A helical minibinder against a bacterial JAB domain-containing protein

The surface that the binder covered on this bacterial JAB domain-containing protein was made mostly of strands, with an adjoining loop near the C-terminus. It mixed hydrophobic side chains with threonines and charged groups.

The target sequence: MLIHVKMTRHVYEKMRADLNRPHDFAYERVGFIFARKDTADKDAILLLATEYYPVPDVHYIDDPKVGAKINSSAIRSVMERAYSSKECILHVHQHDHSGAPRFSRLDRLEYNKMIPSFHNIGGGAIHGALVFSLDNAVGLVWTSKHDSPEPVRKLTIVGYPIETLKPGAGLYV

The starting binder, 67 residues long: SEDEIKDEILRQLEDFLRFARHQGVEVPPAIVEAVALAKANKDRMSVEQLEELLKFVAEWLKKNSKN

Modelled complex:
Amino acid sequence: MLIHVKMTRHVYEKMRADLNRPHDFAYERVGFIFARKDTADKDAILLLATEYYPVPDVHYIDDPKVGAKINSSAIRSVMERAYSSKECILHVHQHDHSGAPRFSRLDRLEYNKMIPSFHNIGGGAIHGALVFSLDNAVGLVWTSKHDSPEPVRKLTIVGYPIETLKPGAGLYV
Amino acid sequence: SEDEIKDEILRQLEDFLRFARHQGVEVPPAIVEAVALAKANKDRMSVEQLEELLKFVAEWLKKNSKN
């Protein structure tokens, strides 16, 4: 089963604009994307990114040992926002380099704590994380609470201008 | 190639209809018809004509989504 994330250019630009904002003490920013799962294609699960949710500055914890740290109120707000519509949640952050980004070991440990909580929302939603570089992205999606994550096989920015790059350029684990 | 670009534009037009459906946004019949006609007349339409339709549909969804 192939995981394909699709983002409108508008949502993508809102996300990048927020993630690029400097923070008073954090070295990077984090945010969340809400997506709708579309399974009409038998060979793929589409995650249609419909909204970007910036984490408010008040929810950042000053911890110089990590790039960004957010409190439980941020996690609760995200879950509450996604609960009524049973939306899929994608944690997002970025790195200031070109080329394929990677999830750190600390990222993976944090997701192992956070993602199972998102699965308690129910409704068949699946959850994950994306990390972006200047020109690339990778992603992981947990299709169930207890299984290992699946890689995002493709991310498409939908809208003008049209990208004519080869299929599969950019997004892999 | 020009044919690959047209195919991607048509695919993205369908994607915008998917986005609208999943957000509970009613698509005007005129937009549904325009996308259907573009698919049926791919060979008779230029890339520029298809891009203009894509820009219109993208702006329509942005304006009518709750985000």
């Amino acid at each position: 089963m192939l995981i394909h994330v699709k983002m409108t250019r508008h949502v993508y630009e809102k996300m990048r604009a927020d993630l690029n904002r400097p923070h008073d003490f954090a070295y990077e920013r984090v945010g969340f994307i809400f997506a709708r799962k579309d399974t009409a294609d038998k060979d793929a699960i589409l995650l249609l990114a419909t909204e970007y949710y910036p984490v408010p500055d008040v929810h950042y914890i000053d911890d110089p040992k990590v790039g960004a740290k957010i409190n439980s109120s941020a996690i609760r707000s995200v879950m509450e926002r996604a609960y009524s519509s049973k939306e899929c949640i994608l944690h997002v952050h970025q790195h200031d380099h070109s080329g394929a980004p990677r999830f750190s070991r600390l990222d993976r440990l944090e997701y192992n704590k956070m993602i199972p909580s998102f699965h308690n929302i129910g409704g068949g939603a699946i959850h994950g994380a994306l990390v972006f570089s200047l020109d690339n992205a990778v992603g992981l999606v947990w299709t169930s609470k207890h299984d290992s994550p699946e890689p995002v096989r493709k991310l498409t920015i939908v809208g003008y201008p049209i990208e004519t790059l080869k299929p599969g350029a950019g997004l892999y684990v | 190639s020009e044919d690959e670009i047209k195919d991607e534009i048509l695919r993205q037009l369908e994607d915008f209809l998917r986005f609208a459906r999943h957000q509970g946004v009613e698509v005007p019949p005129a937009i549904v018809e325009a996308v259907a006609l573009a698919k049926a007349n791919k060979d008779r339409m230029s890339v520029e004509q298809l891009e203009e339709l894509l820009k219109f549909v993208a702006e329509w969804l942005k304006k009518n989504s709750k985000n």

Helix 1 of the binder lay across the strands, from target Val158 and Lys6 to Leu48 and Asp38. Helix 3 met target Tyr160 and Ile162 in the loop, as well as His10. All structures and effects described here were computed, and none was measured. Each round mutated the template, meaning the best design so far, and was judged against it.

Round 1 introduced R11E and Q12L. Binder Arg11 had no steady contact, while Gln12 lay against target Val158 and hydrogen-bonded to the backbone of Gly159. The pair was predicted to destabilize the complex greatly. The binder shifted to a different pose, with Glu11 forming a salt bridge to target Lys6 and Leu12 touching Lys6 and Val158. A leucine side chain cannot hydrogen-bond, so an anchor for the original pose may have been lost.

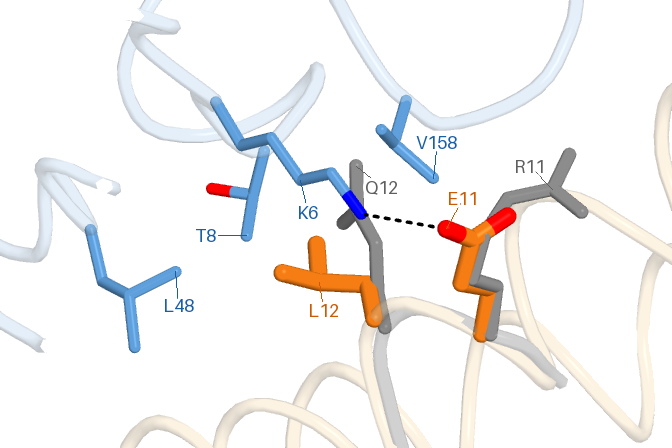
Q12L and R11E near target Lys6 and Val158, with the old binder laid onto the new pose; in close-ups, old side chains are gray, new ones orange and target residues blue. The close-ups each come from a single predicted structure, whose polar contacts are dashed; the description keeps to bonds found in a majority of the models.

Round 2 combined Q12R, at the same glutamine, with Q23I, where binder Gln23 rested on target Thr50. The modelled interaction became far weaker, and no reliable pose emerged. Arginine may have been too long for the backbone hydrogen bond, though the branched isoleucine could also have contributed.

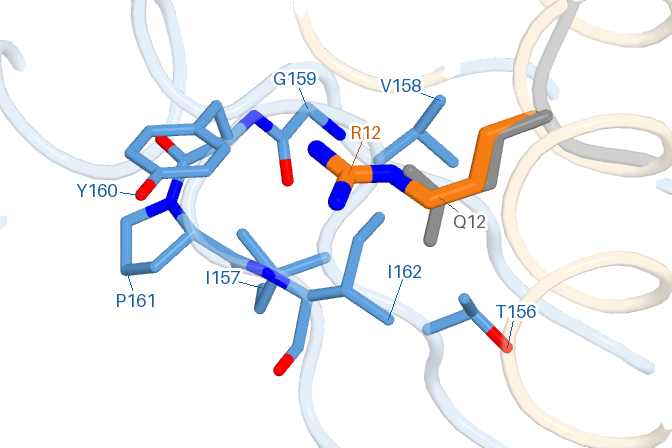
Q12R near target Val158 and Gly159, with the variant laid onto the earlier pose.

In round 3 the mutations were F16L and W60F. Binder Phe16 touched target Thr8, Val158 and Gly159, whereas Trp60 made no lasting contact. The variant was a better predicted binder and became the template. Leu16 kept only Val158, and Phe60 stayed off the target, but binder Phe19 now reached Val158 and Arg18 reached Asp38. The smaller leucine may have let helix 1 settle differently, although its effect could not be separated from that of W60F.

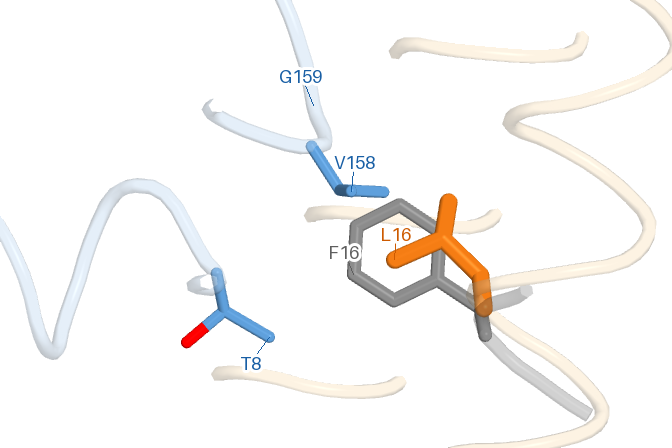
F16L beside target Thr8, Val158 and Gly159.

Round 4 made E8A, Q12E and K62E. Binder Glu8 grazed target Thr156, Ile162 and Thr164, Gln12 now bonded to the backbone of both Ile157 and Gly159, and Lys62 lay on His10. Together they were predicted to be very harmful. Ala8 only brushed Ile162, and Glu62 stayed on His10. Glu12 touched Val158 and Ile162 and kept the Gly159 bond, but lost the one to Ile157. Glutamine's amide both donates and accepts hydrogen bonds, while a carboxylate only accepts, which may explain part of the loss.

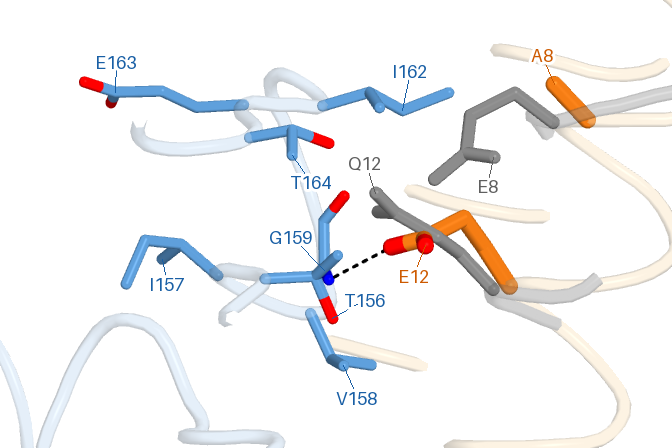
Q12E and E8A with target Ile157, Val158, Gly159 and Ile162.

Round 5 applied E51Y and K55L to two helix 3 residues that leaned on target Tyr160. A much poorer predicted binder resulted. Leu55 remained on Tyr160, while Tyr51 moved to Ile162. These contacts did not explain so large a drop.

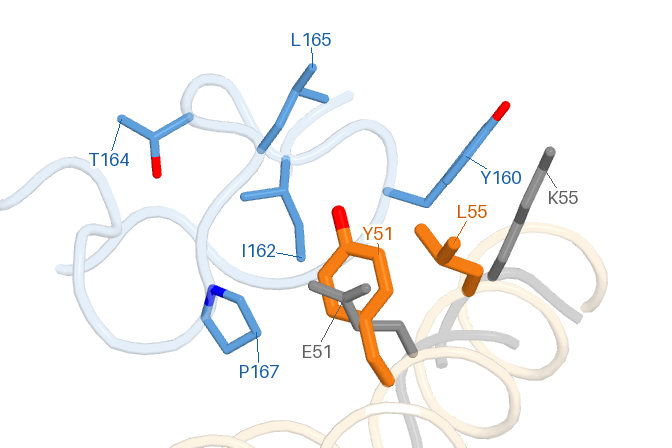
E51Y and K55L near target Tyr160 and Ile162.

Round 6 paired L16E with L54I. Binder Leu16 sat on target Val158, and Leu54 on Gly159 and Ile162. The changes were predicted to destabilize the complex severely. Glu16 still met Val158, Ile54 kept only Gly159, and binder His22 lost a hydrogen bond involving the backbone at target Arg36. Pressing a charge against a valine was a likely cost, since the carboxylate would give up water without gaining a partner.

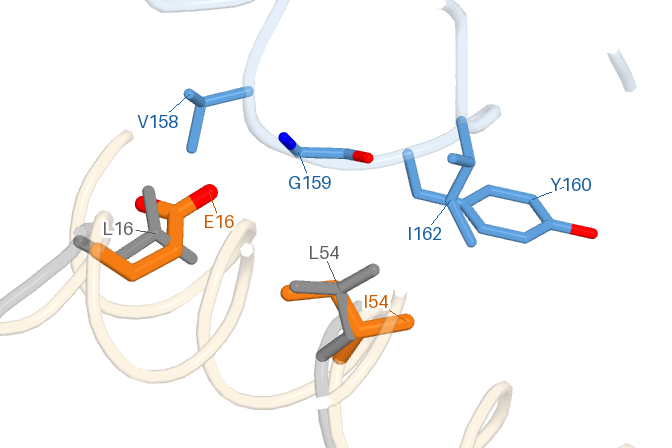
L54I and L16E by target Val158, Gly159 and Ile162.

Q12M, L54N and K55P came in round 7, replacing the binder's backbone-bonding glutamine, its leucine on target Gly159 and Ile162, and its lysine on Tyr160. The modelled interaction weakened sharply, leaving no trustworthy pose. Each was a plausible cause: methionine lacks the amide, asparagine is polar where leucine was hydrophobic, and proline disrupts helices.

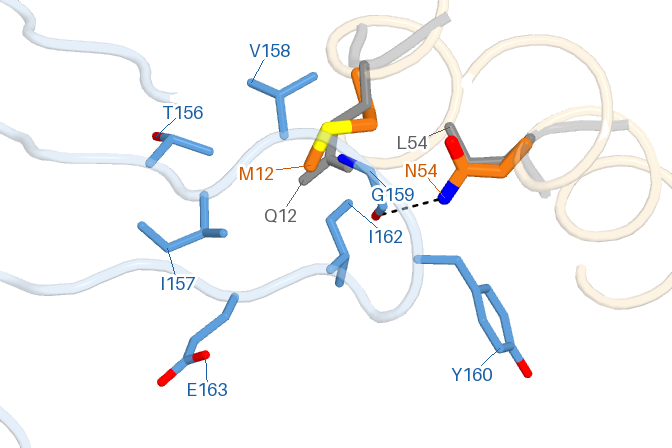
Q12M and L54N with the target segment from Thr156 to Tyr160, and Ile162.

Round 8 tested Q23M and V32I. Binder Gln23 touched target Thr50, and Val32 in helix 2 had no regular contact. The pair was predicted to be harmless but no real help, and the template was retained. Met23 took over the Thr50 contact, Ile32 stayed off the target, and binder Asn67 gained a hydrogen bond to the Thr50 backbone. Position 23 apparently did not need an amide.

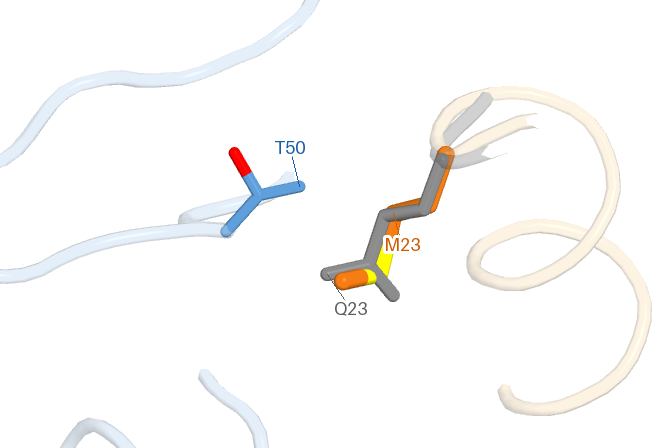
Q23M against target Thr50.

Round 9 brought D15W and F19Y. Binder Asp15 formed a salt bridge with target Lys6 and touched Val158. Phe19 nestled among target Lys6, Met7, Thr8, Leu48, Ala49, Thr50 and Val158. The variant was a far poorer predicted binder and could not be placed with confidence. Tryptophan removed a charge pair and added bulk, while tyrosine's hydroxyl may have found no room in so enclosed a site.

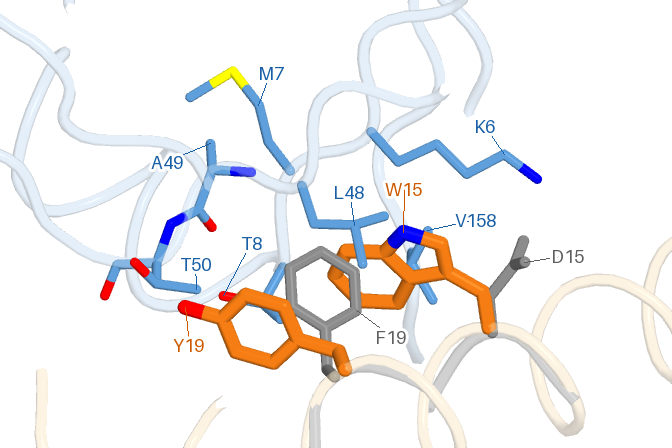
F19Y and D15W near target Lys6, Thr8, Leu48 and Val158, with the variant laid onto the earlier pose.

In round 10, E33K altered a binder residue without steady target contact, and L61Y replaced a leucine that just grazed target Thr8. They were predicted to stabilize the complex, and both were carried forward. Tyr61 lay against target Thr8 and His10, while Lys33 made no contact. Elsewhere, binder Phe19 left Val158 and Arg11 came near the like charge of target Lys154. The larger ring probably bridged a gap, though E33K may have helped indirectly.

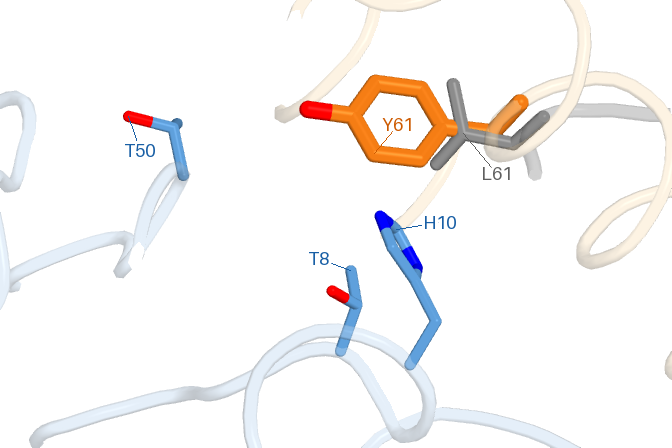
L61Y with target Thr8, His10 and Thr50.

Round 11 comprised I9M, Y61T and N67R. Binder Ile9 touched target Ile162, Tyr61 covered Thr8 and His10, and the terminal Asn67 skimmed His10, Lys14, Thr50 and Glu51. The modelled interaction grew much weaker. Met9 held on to Ile162, but Thr61 lost contact, presumably being too short. Arg67 formed a salt bridge with target Glu87, at the price of lying near the positive Arg81.

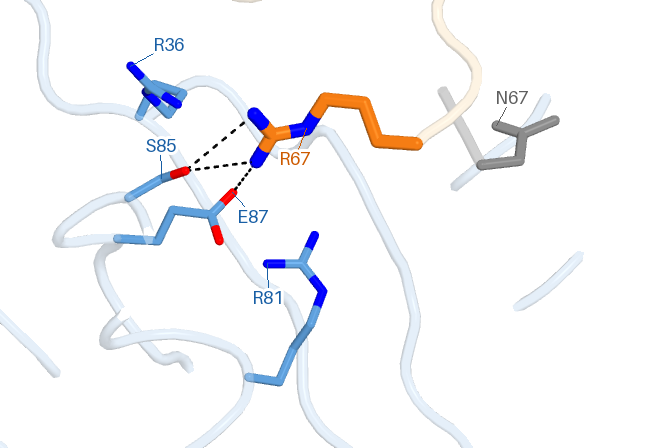
N67R near target Arg81 and Glu87, with the old binder laid onto the new pose.

Round 12 joined L54I, at the leucine on target Gly159 and Ile162, to N67S at the loosely held terminus. Predicted stability was essentially unchanged, so the template stood. Ile54 again kept only Gly159, and Ser67 bonded to the target's Thr50 backbone and touched its Glu51. Unless the serine masked a loss, isoleucine was tolerable here, pointing to L16E as the main problem in round 6.

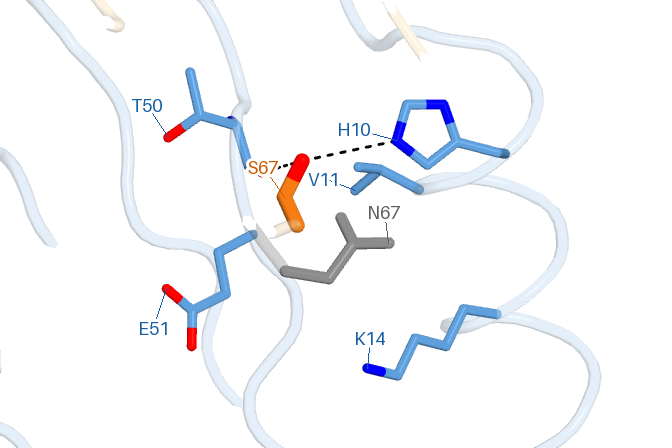
N67S beside target His10, Thr50 and Glu51.

Round 13 placed leucines at two binder positions through I9L and F19L. Ile9 had rested on target Ile162, and Phe19 had spanned Lys6 to Thr8 and Leu48 to Thr50. The prediction was that this would do great harm. Leu9 preserved its contact, but Leu19 reached only Leu48, which binder His22 no longer touched. Leucine was probably too small to replace the broad, flat ring.

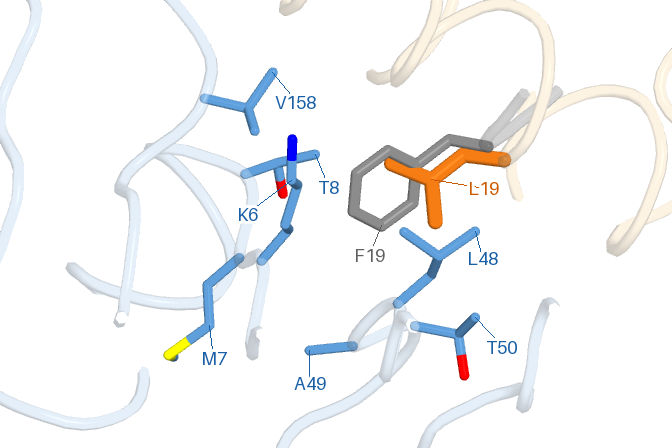
F19L among target Lys6, Met7, Thr8, Leu48, Ala49 and Thr50.

Round 14 used L16A and F19S, exchanging the binder's leucine on target Val158 and that same phenylalanine. This was a much poorer predicted binder. Neither new residue kept a steady contact, and the pose changed. Helix 1 had likely lost the hydrophobic bulk that held it on the strands.

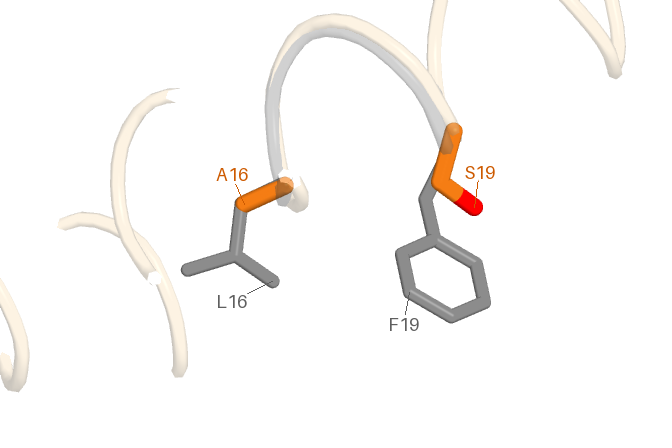
F19S and L16A, with the old binder laid onto the new pose and no target residue close enough to draw.

Round 15 changed helix 1 by E8F, I9V and R11E. Binder Glu8 brushed target Thr156, Ile9 lay on Ile162, and Arg11 sat near Lys154. The modelled interaction got stronger, and this variant became the template. Phe8 spread over target Thr156, Ile162 and Thr164, Val9 only skimmed Ile162, and Glu11 formed salt bridges with Lys6 and Lys154. Added packing and the switch from repulsion to attraction may both have helped. R11E had also appeared in round 1, which suggested that Q12L caused that loss.

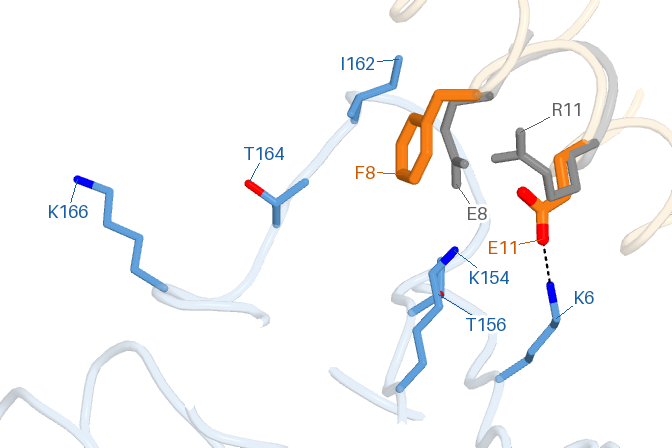
E8F and R11E with target Lys6, Lys154, Thr156, Ile162 and Thr164.

Round 16 restored two starting residues with K33E and Y61L. Binder Lys33 was off the interface, and Tyr61 now rested on target Thr8. The reversal was predicted to destabilize the complex. Glu33 made no contact, and Leu61 scarcely reached Thr8. This agreed with the idea that a long ring suited position 61, although the two positions had again changed together.

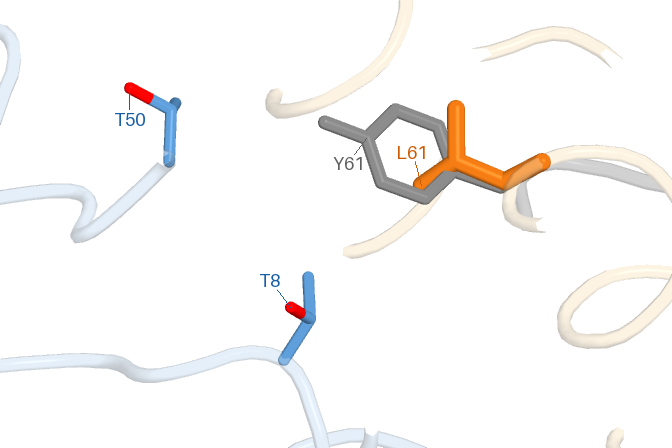
Y61L near target Thr8 and Thr50.

Round 17 tried H22Q and L54T. Binder His22 touched target Arg36, Asp38 and Leu48 and hydrogen-bonded to Asp38, while Leu54 lay on Gly159 and Ile162. The modelled interaction was far weaker. Gln22 retained Arg36 and Leu48 but lost Asp38, and Thr54 kept only Ile162. New contacts elsewhere, including binder Ala58 on target Gly159, apparently could not offset the missing hydrogen bond and the smaller, more polar residue at 54.

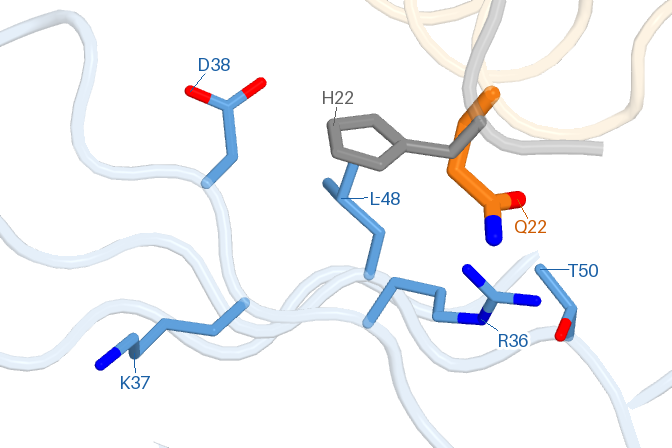
H22Q with target Arg36, Asp38 and Leu48.

Round 18 made L54Y and Y61Q, at the binder's leucine on target Gly159 and Ile162 and its tyrosine on Thr8. The pair was predicted to be strongly harmful. Tyr54 packed against Gly159, Tyr160 and Ile162 and bonded to the backbone of Gly159 and Tyr160. However, Gln61 lost the target, and binder Gln23, Glu51 and Lys62 lost their contacts with Thr50, Ile162 and His10, respectively. The bulky Tyr54 may have displaced helix 3, or the missing ring at 61 may have loosened it.

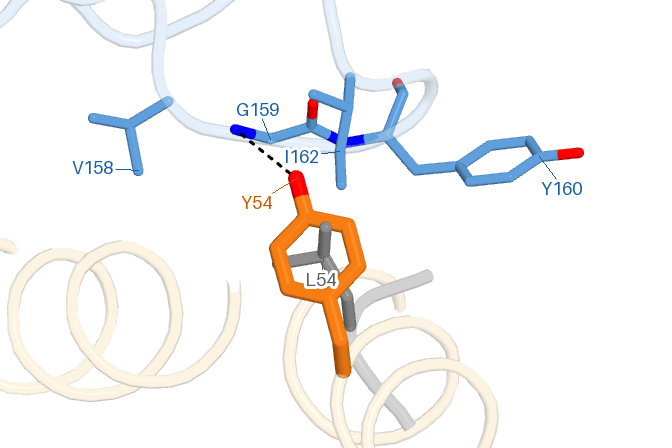
L54Y beside target Val158, Gly159, Tyr160 and Ile162.

The best design was therefore that of round 15, carrying E8F, I9V, R11E, F16L, E33K, W60F and L61Y. It was a far better predicted binder than the start, with a confidently modelled interface.

Its sequence: SEDEIKDFVLEQLEDLLRFARHQGVEVPPAIVKAVALAKANKDRMSVEQLEELLKFVAEFYKKNSKN

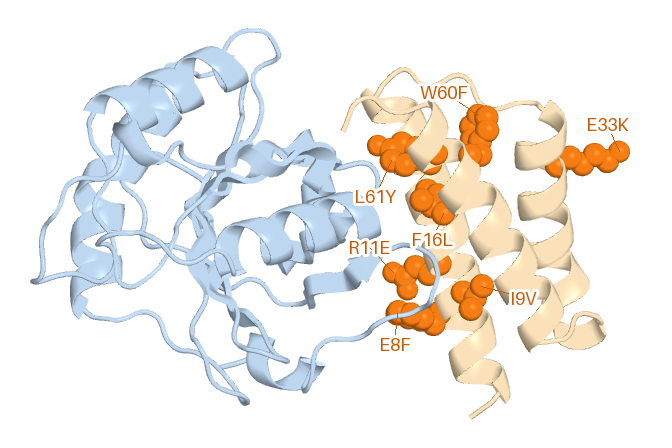
The whole final complex, with the target pale blue, the binder pale orange and side chains that differ from the start as orange spheres.

On this target, the predictions favored an interface carried mainly by helix 1, with the caveat that no mutation was tested alone. Its core was binder Phe19, between target Thr8 and Leu48, and Gln12, whose amide bonded to the backbone of Ile157 and Gly159. Around them the models preferred an aromatic ring at binder position 8 over target Ile162, a leucine at 16 on Val158, and acids at 11 and 15 facing the target's Lys6 and Lys154. Target Asp38 was served by a hydrogen bond from binder His22 and a salt bridge from Arg21, the latter never varied. On helix 3, the predictions favored leucine or isoleucine at 54 against the target's loop, and tyrosine at 61 reaching Thr8. Binder positions 23 and 67 appeared to allow some latitude.

The predictions argued against replacing binder Gln12 or Phe19, even with close relatives, and against a charged or very small residue at 16, a polar one at 54, or loss of the ring at 61. New salt bridges and hydrogen bonds did not rescue the predicted binding of variants that gave up these contacts.